# Supplementary Note: Mutations in a Two-Helix Minibinder Against a Bacillales Toprim Domain Protein

## Target, site and starting design

The target was a Toprim domain protein from Bacillales, and the sequence used may be one domain of it. Toprim domains form a conserved fold found in topoisomerases, primases and related enzymes. Everything reported here about structure and binding was inferred by computation; none of it was observed in an experiment.

Target sequence: MQKVIIVEGKTDQRRLEEVLAEPVTFLLTHGTLGEEELLRRLLPYEREDVYIFVDADEPGNRLRRLLGRWFPRAKHLYTRKIYREIAHTPLAYLARVLDEAHFAVREEWLLAWERKVNGKERGRRRRRGRNRHFDEEEGSEGRGT

Starting minibinder sequence: MGRRRERRRRLEREERALVRQILRLLRELEEIERRGGSDEDERRAERIERQIRRVMRRFRDLREEANQ

The target site was mostly helical. It combined acidic residues (Glu35, Glu36, Glu46), basic residues (Arg40, Arg47, Arg69) and a less polar surface (Leu39, Leu43, Pro44, Trp70, Pro72). In the starting model, binder helix 1 lay against Glu35 to Arg40 and Arg69 to Trp70, while helix 2 covered Leu43 to Arg47. This design was the first baseline.

## Arginine 16 to aspartate

The first candidate carried one helix 1 mutation, arginine 16 to aspartate, and scored far below the baseline, which was kept. Arg16 had formed a salt bridge with target Glu37 and packed on target Arg40, despite their like charges. Asp16 formed a salt bridge with Arg40 instead, but lost the packing and the link to Glu37. The shorter, acidic side chain probably cost more than its new bridge returned.

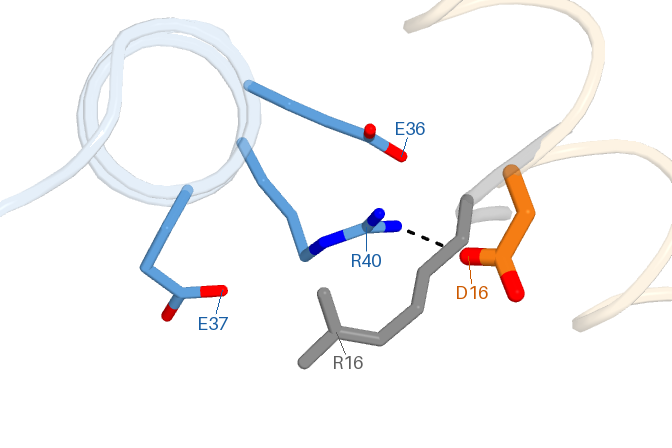
Close-up of arginine 16 to aspartate, with the old side chain gray, the new one orange, and target Glu36, Glu37 and Arg40 blue. In every panel, a dashed line is a polar contact in that particular model; the text follows the consensus of the predictions, so the two can differ.

## Leu26, Phe59, Arg60 and Arg63

This candidate combined leucine 26 to lysine, phenylalanine 59 to leucine, arginine 60 to tyrosine and arginine 63 to isoleucine. It was a far poorer predicted binder, so the baseline stood. Leu26 had packed on target Trp70, Phe59 on Leu43 and Pro44, Arg60 on Arg47, and Arg63 on Pro44. None of the replacements could be placed reliably in the model. Losing the aromatic ring at 59 may have contributed, but the four effects cannot be separated.

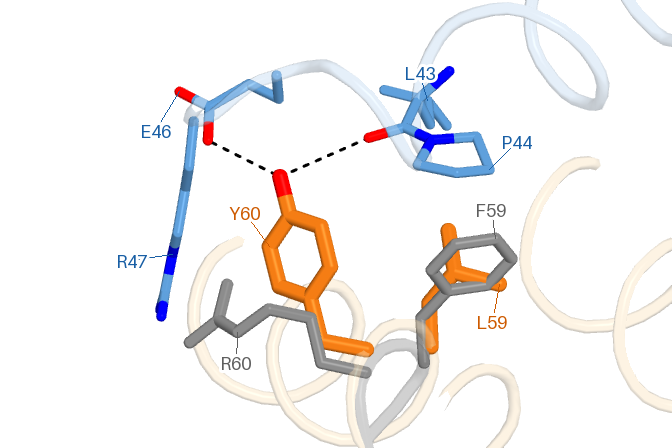
Close-up of arginine 60 to tyrosine and phenylalanine 59 to leucine near target Leu43, Pro44, Glu46 and Arg47.

## Arg16, Leu23, Arg27 and Glu33

Here arginine 16 became methionine, leucine 23 alanine, arginine 27 methionine and glutamate 33 methionine, all in helix 1. The candidate underperformed the baseline in silico by a large margin and was dropped. Met16 still packed on target Glu36 and Arg40, but without the salt bridge to Glu37. Leu23 had packed on Glu35, Glu36, Leu39 and Trp70; Ala23 made only slight contact with Leu39. Met27 lost a salt bridge with Glu35, and residue 33 had no steady contact either way. The smaller side chain at 23 was a plausible contributor, though not an isolated one.

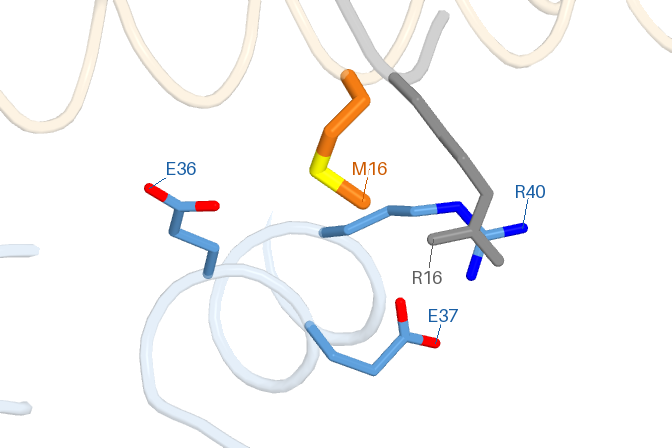
Close-up of arginine 16 to methionine near target Glu36, Glu37 and Arg40.

## Leu23, Met56, Arg60 and Arg63

The next candidate joined leucine 23 to phenylalanine with three helix 2 mutations: methionine 56 to proline, arginine 60 to isoleucine and arginine 63 to histidine. It was predicted to diminish binding severely, and the baseline was unchanged. Met56 had packed on target Glu46, and the other three positions had made the packing contacts already described. The model gave no dependable placement for any replacement. Proline disfavors helices, which may have been part of the problem, but no single mutation can be blamed.

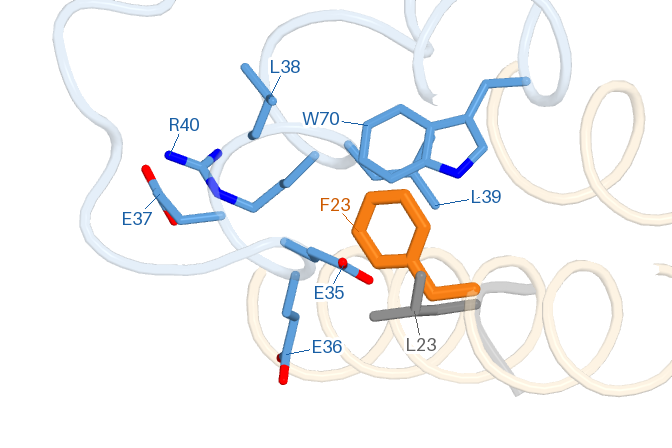
Close-up of leucine 23 to phenylalanine, laid onto the earlier pose, near target Glu35, Glu36, Leu39 and Trp70.

## Arginine 60 to aspartate

Changing arginine 60 to aspartate, alone in helix 2, gave a candidate that ranked far below the retained baseline in silico. Arg60 had packed on target Arg47 even though both are positively charged. Asp60 had the opposite charge, yet made no steady contact. Its shorter side chain probably could not replace the lost packing.

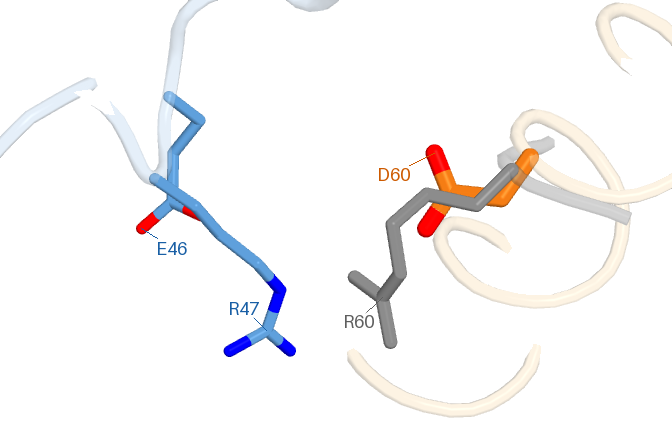
Close-up of arginine 60 to aspartate near target Glu46 and Arg47.

## Arg20, Ile22, Arg27 and Glu30

Four helix 1 mutations came together: arginine 20 to lysine, isoleucine 22 to alanine, arginine 27 to asparagine and glutamate 30 to arginine. The candidate scored far below the baseline and was not carried forward. Previously, Arg20 had packed on and bridged to target Glu36, Ile22 had packed on Leu39, Arg27 had bridged to Glu35, and Glu30 had packed on Arg69. The new contacts were all uncertain. Arg30 would have brought positive charge towards Arg69, one possible penalty among several.

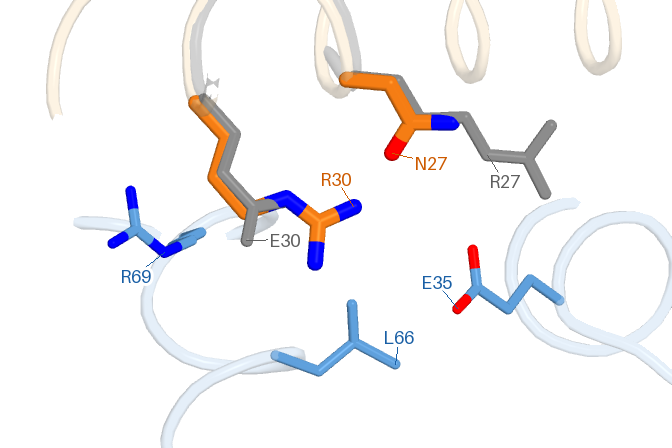
Close-up of glutamate 30 to arginine and arginine 27 to asparagine, laid onto the earlier pose, near target Glu35, Leu66 and Arg69.

## Valine 19 to glutamine

With valine 19 to glutamine as its only mutation, this candidate was a far poorer predicted binder, and the baseline remained. Val19, in helix 1, had packed on target Glu36, Leu39 and Arg40. Gln19 had no reliably modelled contacts. A polar side chain was probably a poor substitute for a nonpolar one beside Leu39.

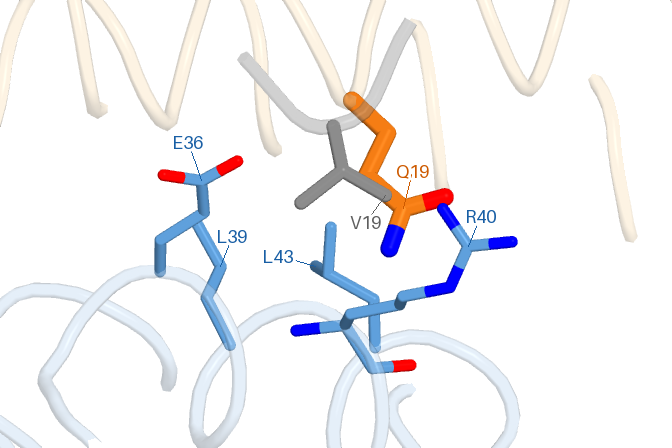
Close-up of valine 19 to glutamine near target Glu36, Leu39, Arg40 and Leu43.

## Leucine 23 to asparagine

Leucine 23 to asparagine, also tested alone, was predicted to diminish binding by a large margin; the baseline stayed in place. Leu23 had packed on target Glu35, Glu36, Leu39 and Trp70, whereas the contacts of Asn23 could not be assigned with confidence. The likely cost was a polar group where Leu39 and Trp70 had met a nonpolar one.

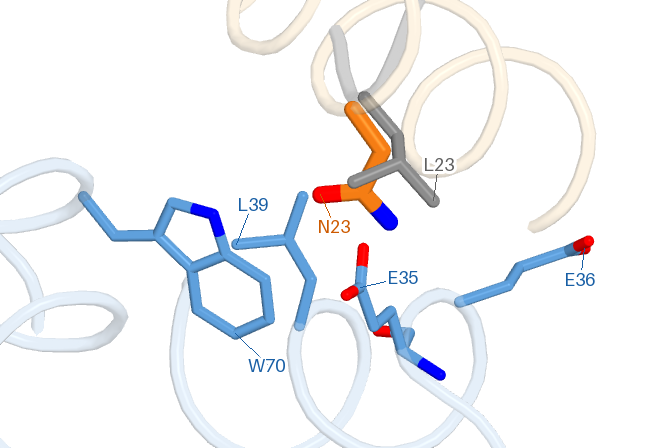
Close-up of leucine 23 to asparagine, laid onto the earlier pose, near target Glu35, Glu36, Leu39 and Trp70.

## Arg16, Val19, Arg27 and Phe59

This candidate combined arginine 16 to tyrosine, valine 19 to alanine, arginine 27 to serine and phenylalanine 59 to valine. It fell far short of the baseline in silico, and none of its mutations was kept. The originals had supplied salt bridges to target Glu37 and Glu35 and packing on Glu36, Leu39, Arg40, Leu43 and Pro44. The replacements had no trustworthy pose. Three of them were smaller than the originals, so lost packing may have mattered, but their shares are unknown.

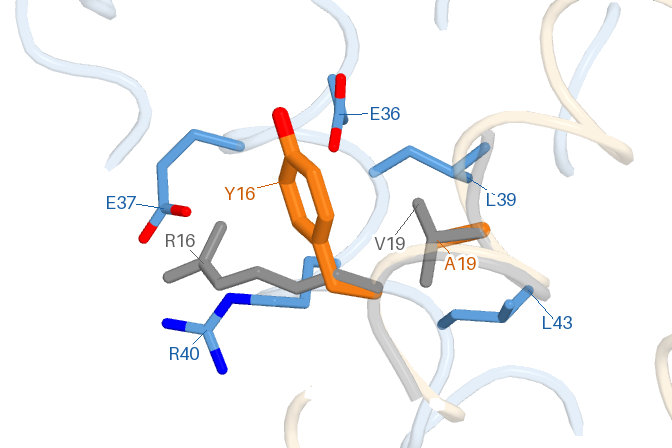
Close-up of valine 19 to alanine and arginine 16 to tyrosine, laid onto the earlier pose, near target Glu36, Glu37, Leu39 and Arg40.

## Methionine 56 to lysine

The single helix 2 mutation methionine 56 to lysine was predicted to boost binding, and this candidate became the new baseline. Met56 had only packed on target Glu46. Lys56 packed on Leu43 and Glu46, formed a salt bridge with Glu46, and used its side chain to hydrogen-bond to the backbone of Trp70. Positive charge opposite Glu46 was the likely advantage. It apparently outweighed the loss of the salt bridge between binder Arg27 and target Glu35.

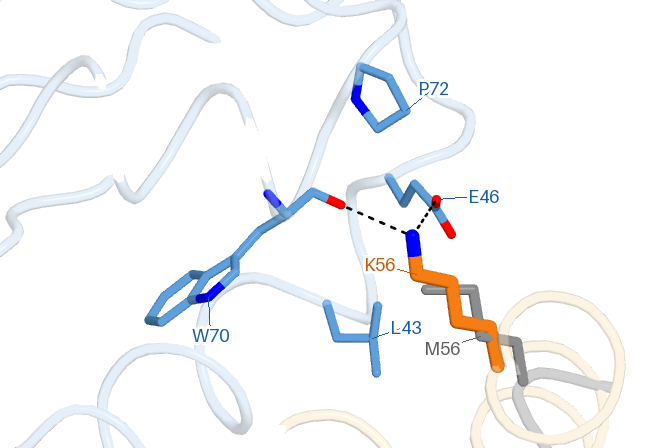
Close-up of methionine 56 to lysine near target Leu43, Glu46, Trp70 and Pro72.

## Glutamate 15 to methionine

Tested on the Lys56 baseline, glutamate 15 to methionine scored about level with it and was not adopted. In helix 1, Glu15 had formed a salt bridge with target Arg40; Met15 made no steady contact. Binder Arg63 also no longer sat close to the like-charged Arg40. That relief may have offset the lost bridge.

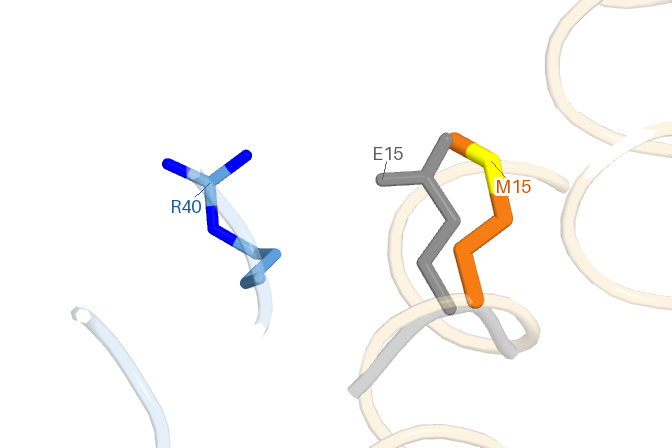
Close-up of glutamate 15 to methionine near target Arg40.

## Arg20, Ile22, Leu26 and Glu30

Arginine 20, isoleucine 22 and leucine 26 all became tyrosine, and glutamate 30 became aspartate. This candidate underperformed the baseline by a wide margin in silico, leaving Lys56 as the only accepted change. Arg20 had packed on and bridged to target Glu36, and Ile22 had packed on Leu39. Leu26 had touched Arg69 and Trp70 only lightly, as Glu30 had Arg69. No new contact was confidently modelled. Loss of the positive charge facing Glu36 may have hurt, but the mutations were not separated.

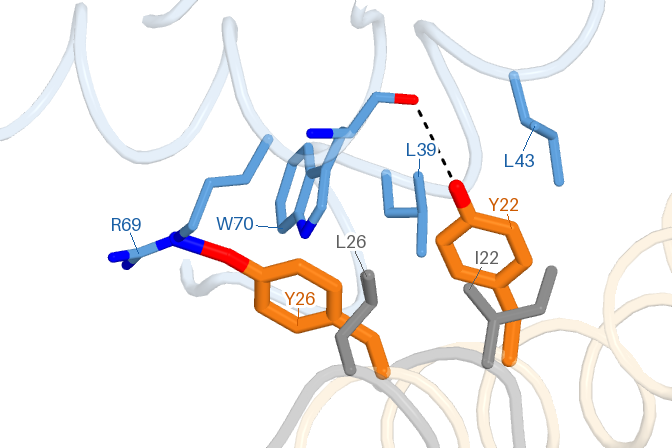
Close-up of isoleucine 22 to tyrosine and leucine 26 to tyrosine near target Leu39, Leu43, Arg69 and Trp70.

## Glutamine 68 to alanine

Glutamine 68 to alanine, in the C-terminal loop, left the predicted ranking essentially unchanged, and the baseline was retained. Neither side chain made steady contact with the target, which fits the neutral result.

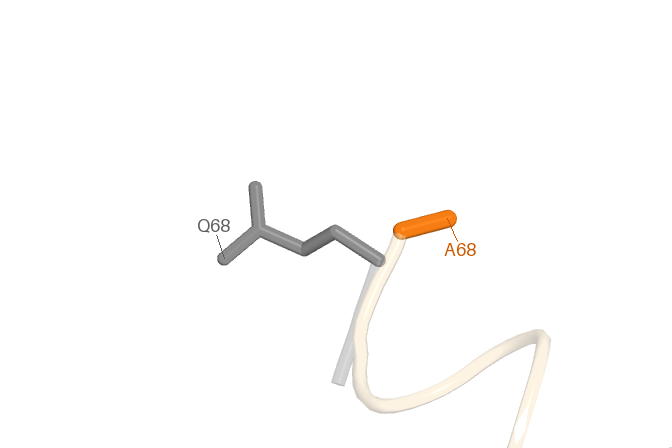
Close-up of glutamine 68 to alanine, with no target residue close enough to be drawn.

## Arginine 63 to tyrosine

Arginine 63 to tyrosine, in helix 2, performed on a par with the baseline in silico and was not adopted. The Arg63 side chain had hydrogen-bonded to the backbone of target Arg40, with the two like charges close together. Tyr63 packed on Pro44 instead. Removing the charge clash and gaining aromatic packing probably balanced the lost hydrogen bond.

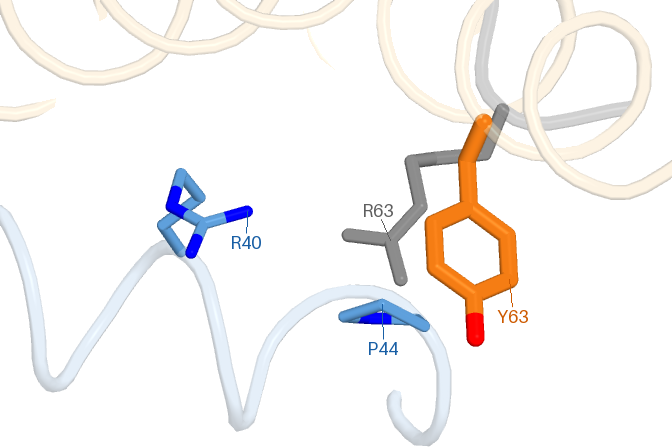
Close-up of arginine 63 to tyrosine near target Arg40 and Pro44.

## Leu23, Leu26, Phe59 and Arg63

This candidate carried leucine 23 to methionine, leucine 26 to methionine, phenylalanine 59 to tyrosine and arginine 63 to leucine. It was a far poorer predicted binder, and the baseline held. Met23 kept target Glu35, Glu36 and Leu39 but lost Trp70, on which Met26 now packed. Tyr59 kept Leu43 and Pro44 but lost Arg40, and Leu63 packed on Pro44. With so much contact preserved, the contacts do not explain the size of the drop.

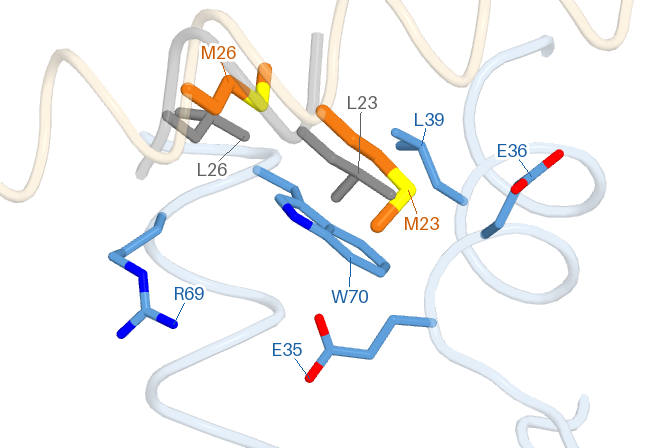
Close-up of leucine 23 to methionine and leucine 26 to methionine near target Glu35, Glu36, Leu39, Arg69 and Trp70.

## Leu26, Lys56, Phe59 and Arg60

Leucine 26 to asparagine, lysine 56 to tyrosine, phenylalanine 59 to leucine and arginine 60 to glutamate were combined next. The result scored far below the baseline, which again stood. Lys56 had bridged to target Glu46, Phe59 had packed on Arg40, Leu43 and Pro44, and Arg60 had packed on Arg47. The model was unsure of every replacement. Loss of the positive charge facing Glu46 may have contributed, within a result that cannot be divided.

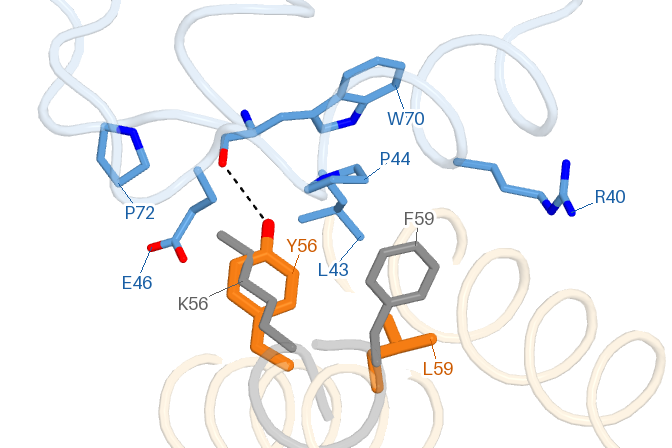
Close-up of lysine 56 to tyrosine and phenylalanine 59 to leucine near target Leu43, Pro44, Glu46 and Trp70.

## Glu15, Leu26, Arg34 and Arg63

This candidate brought together glutamate 15 to methionine, leucine 26 to phenylalanine, arginine 34 to glutamate and arginine 63 to tyrosine. It outperformed the baseline in silico and replaced it, so all four mutations were carried forward with Lys56. Phe26 packed on target Arg69 and Trp70, where Leu26 had made only light contact, and Tyr63 packed on Pro44. Met15 lost the bridge to Arg40, and residue 34 had no steady contact before or after. The mutations at 15 and 63 had each been neutral alone. The larger aromatic side chain at 26 is therefore a plausible source of the gain, but it was never tested apart from the change at 34.

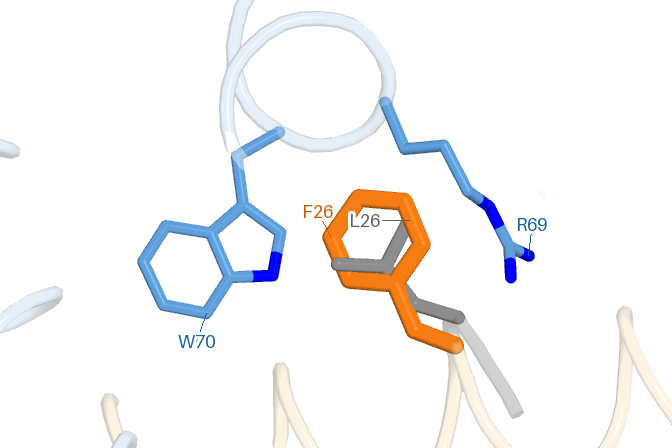
Close-up of leucine 26 to phenylalanine near target Arg69 and Trp70.

## Valine 55 to leucine

Valine 55 to leucine, in helix 2, was predicted to bind about as well as the new baseline and was not adopted. Neither residue had steady contact with the target, consistent with the absence of a clear effect.

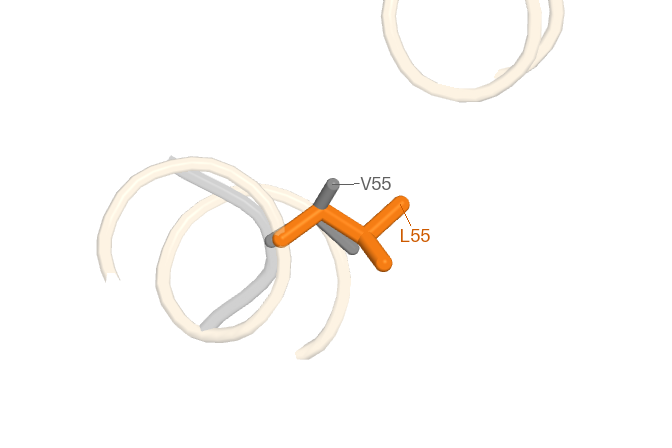
Close-up of valine 55 to leucine, with no target residue close enough to be drawn.

## Final design

The best design was therefore the baseline carrying Met15, Phe26, Glu34, Lys56 and Tyr63. It was a far better predicted binder than the starting design, and its interface was modelled with confidence.

Final minibinder sequence: MGRRRERRRRLEREMRALVRQILRLFRELEEIEERGGSDEDERRAERIERQIRRVKRRFRDLYEEANQ

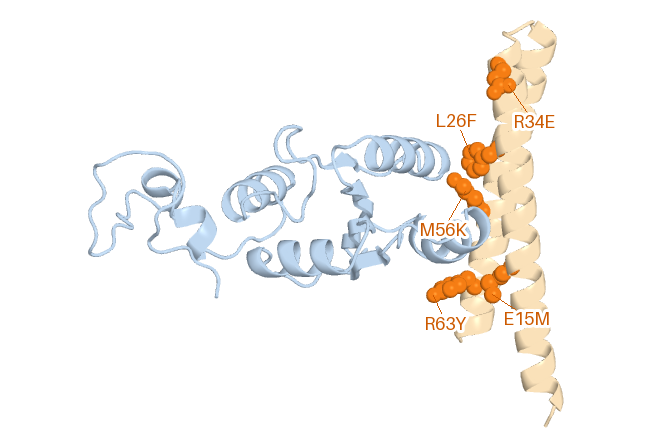
The whole final complex, with the target pale blue, the binder pale orange, and side chains that differ from the start shown as orange spheres.

## What this target wants from a binder

The predictions favor a nonpolar stripe on helix 1. Val19 and Leu23 carried it against target Leu39, with Leu23 also reaching Trp70, and a polar replacement at either position was strongly disfavored on its own. Ile22 on Leu39, and Phe59 of helix 2 on Leu43 and Pro44, appear to belong to the same core, although they were changed only in combinations. Position 26 seems to suit phenylalanine against Arg69 and Trp70, with the doubt noted above.

Charge needs matching residue by residue. Lysine at 56, facing Glu46, had the clearest isolated benefit. Arginine at 20, facing Glu36, is a sensible choice, but was never tested alone. Arginines at 16 and 60 are best kept: they packed on target arginines, and aspartate at either position was heavily penalized. The bridge from Arg27 to Glu35 looked dispensable once Lys56 was present.

Position 63 accepted tyrosine in place of arginine, and positions 15, 55 and 68 tolerated the single changes tried, so they offer room for adjustment. The predictions advise against polar residues at 19 and 23 and acidic ones at 16 and 60. Proline within helix 2 is also a risk on general grounds, though it was tried only alongside other mutations.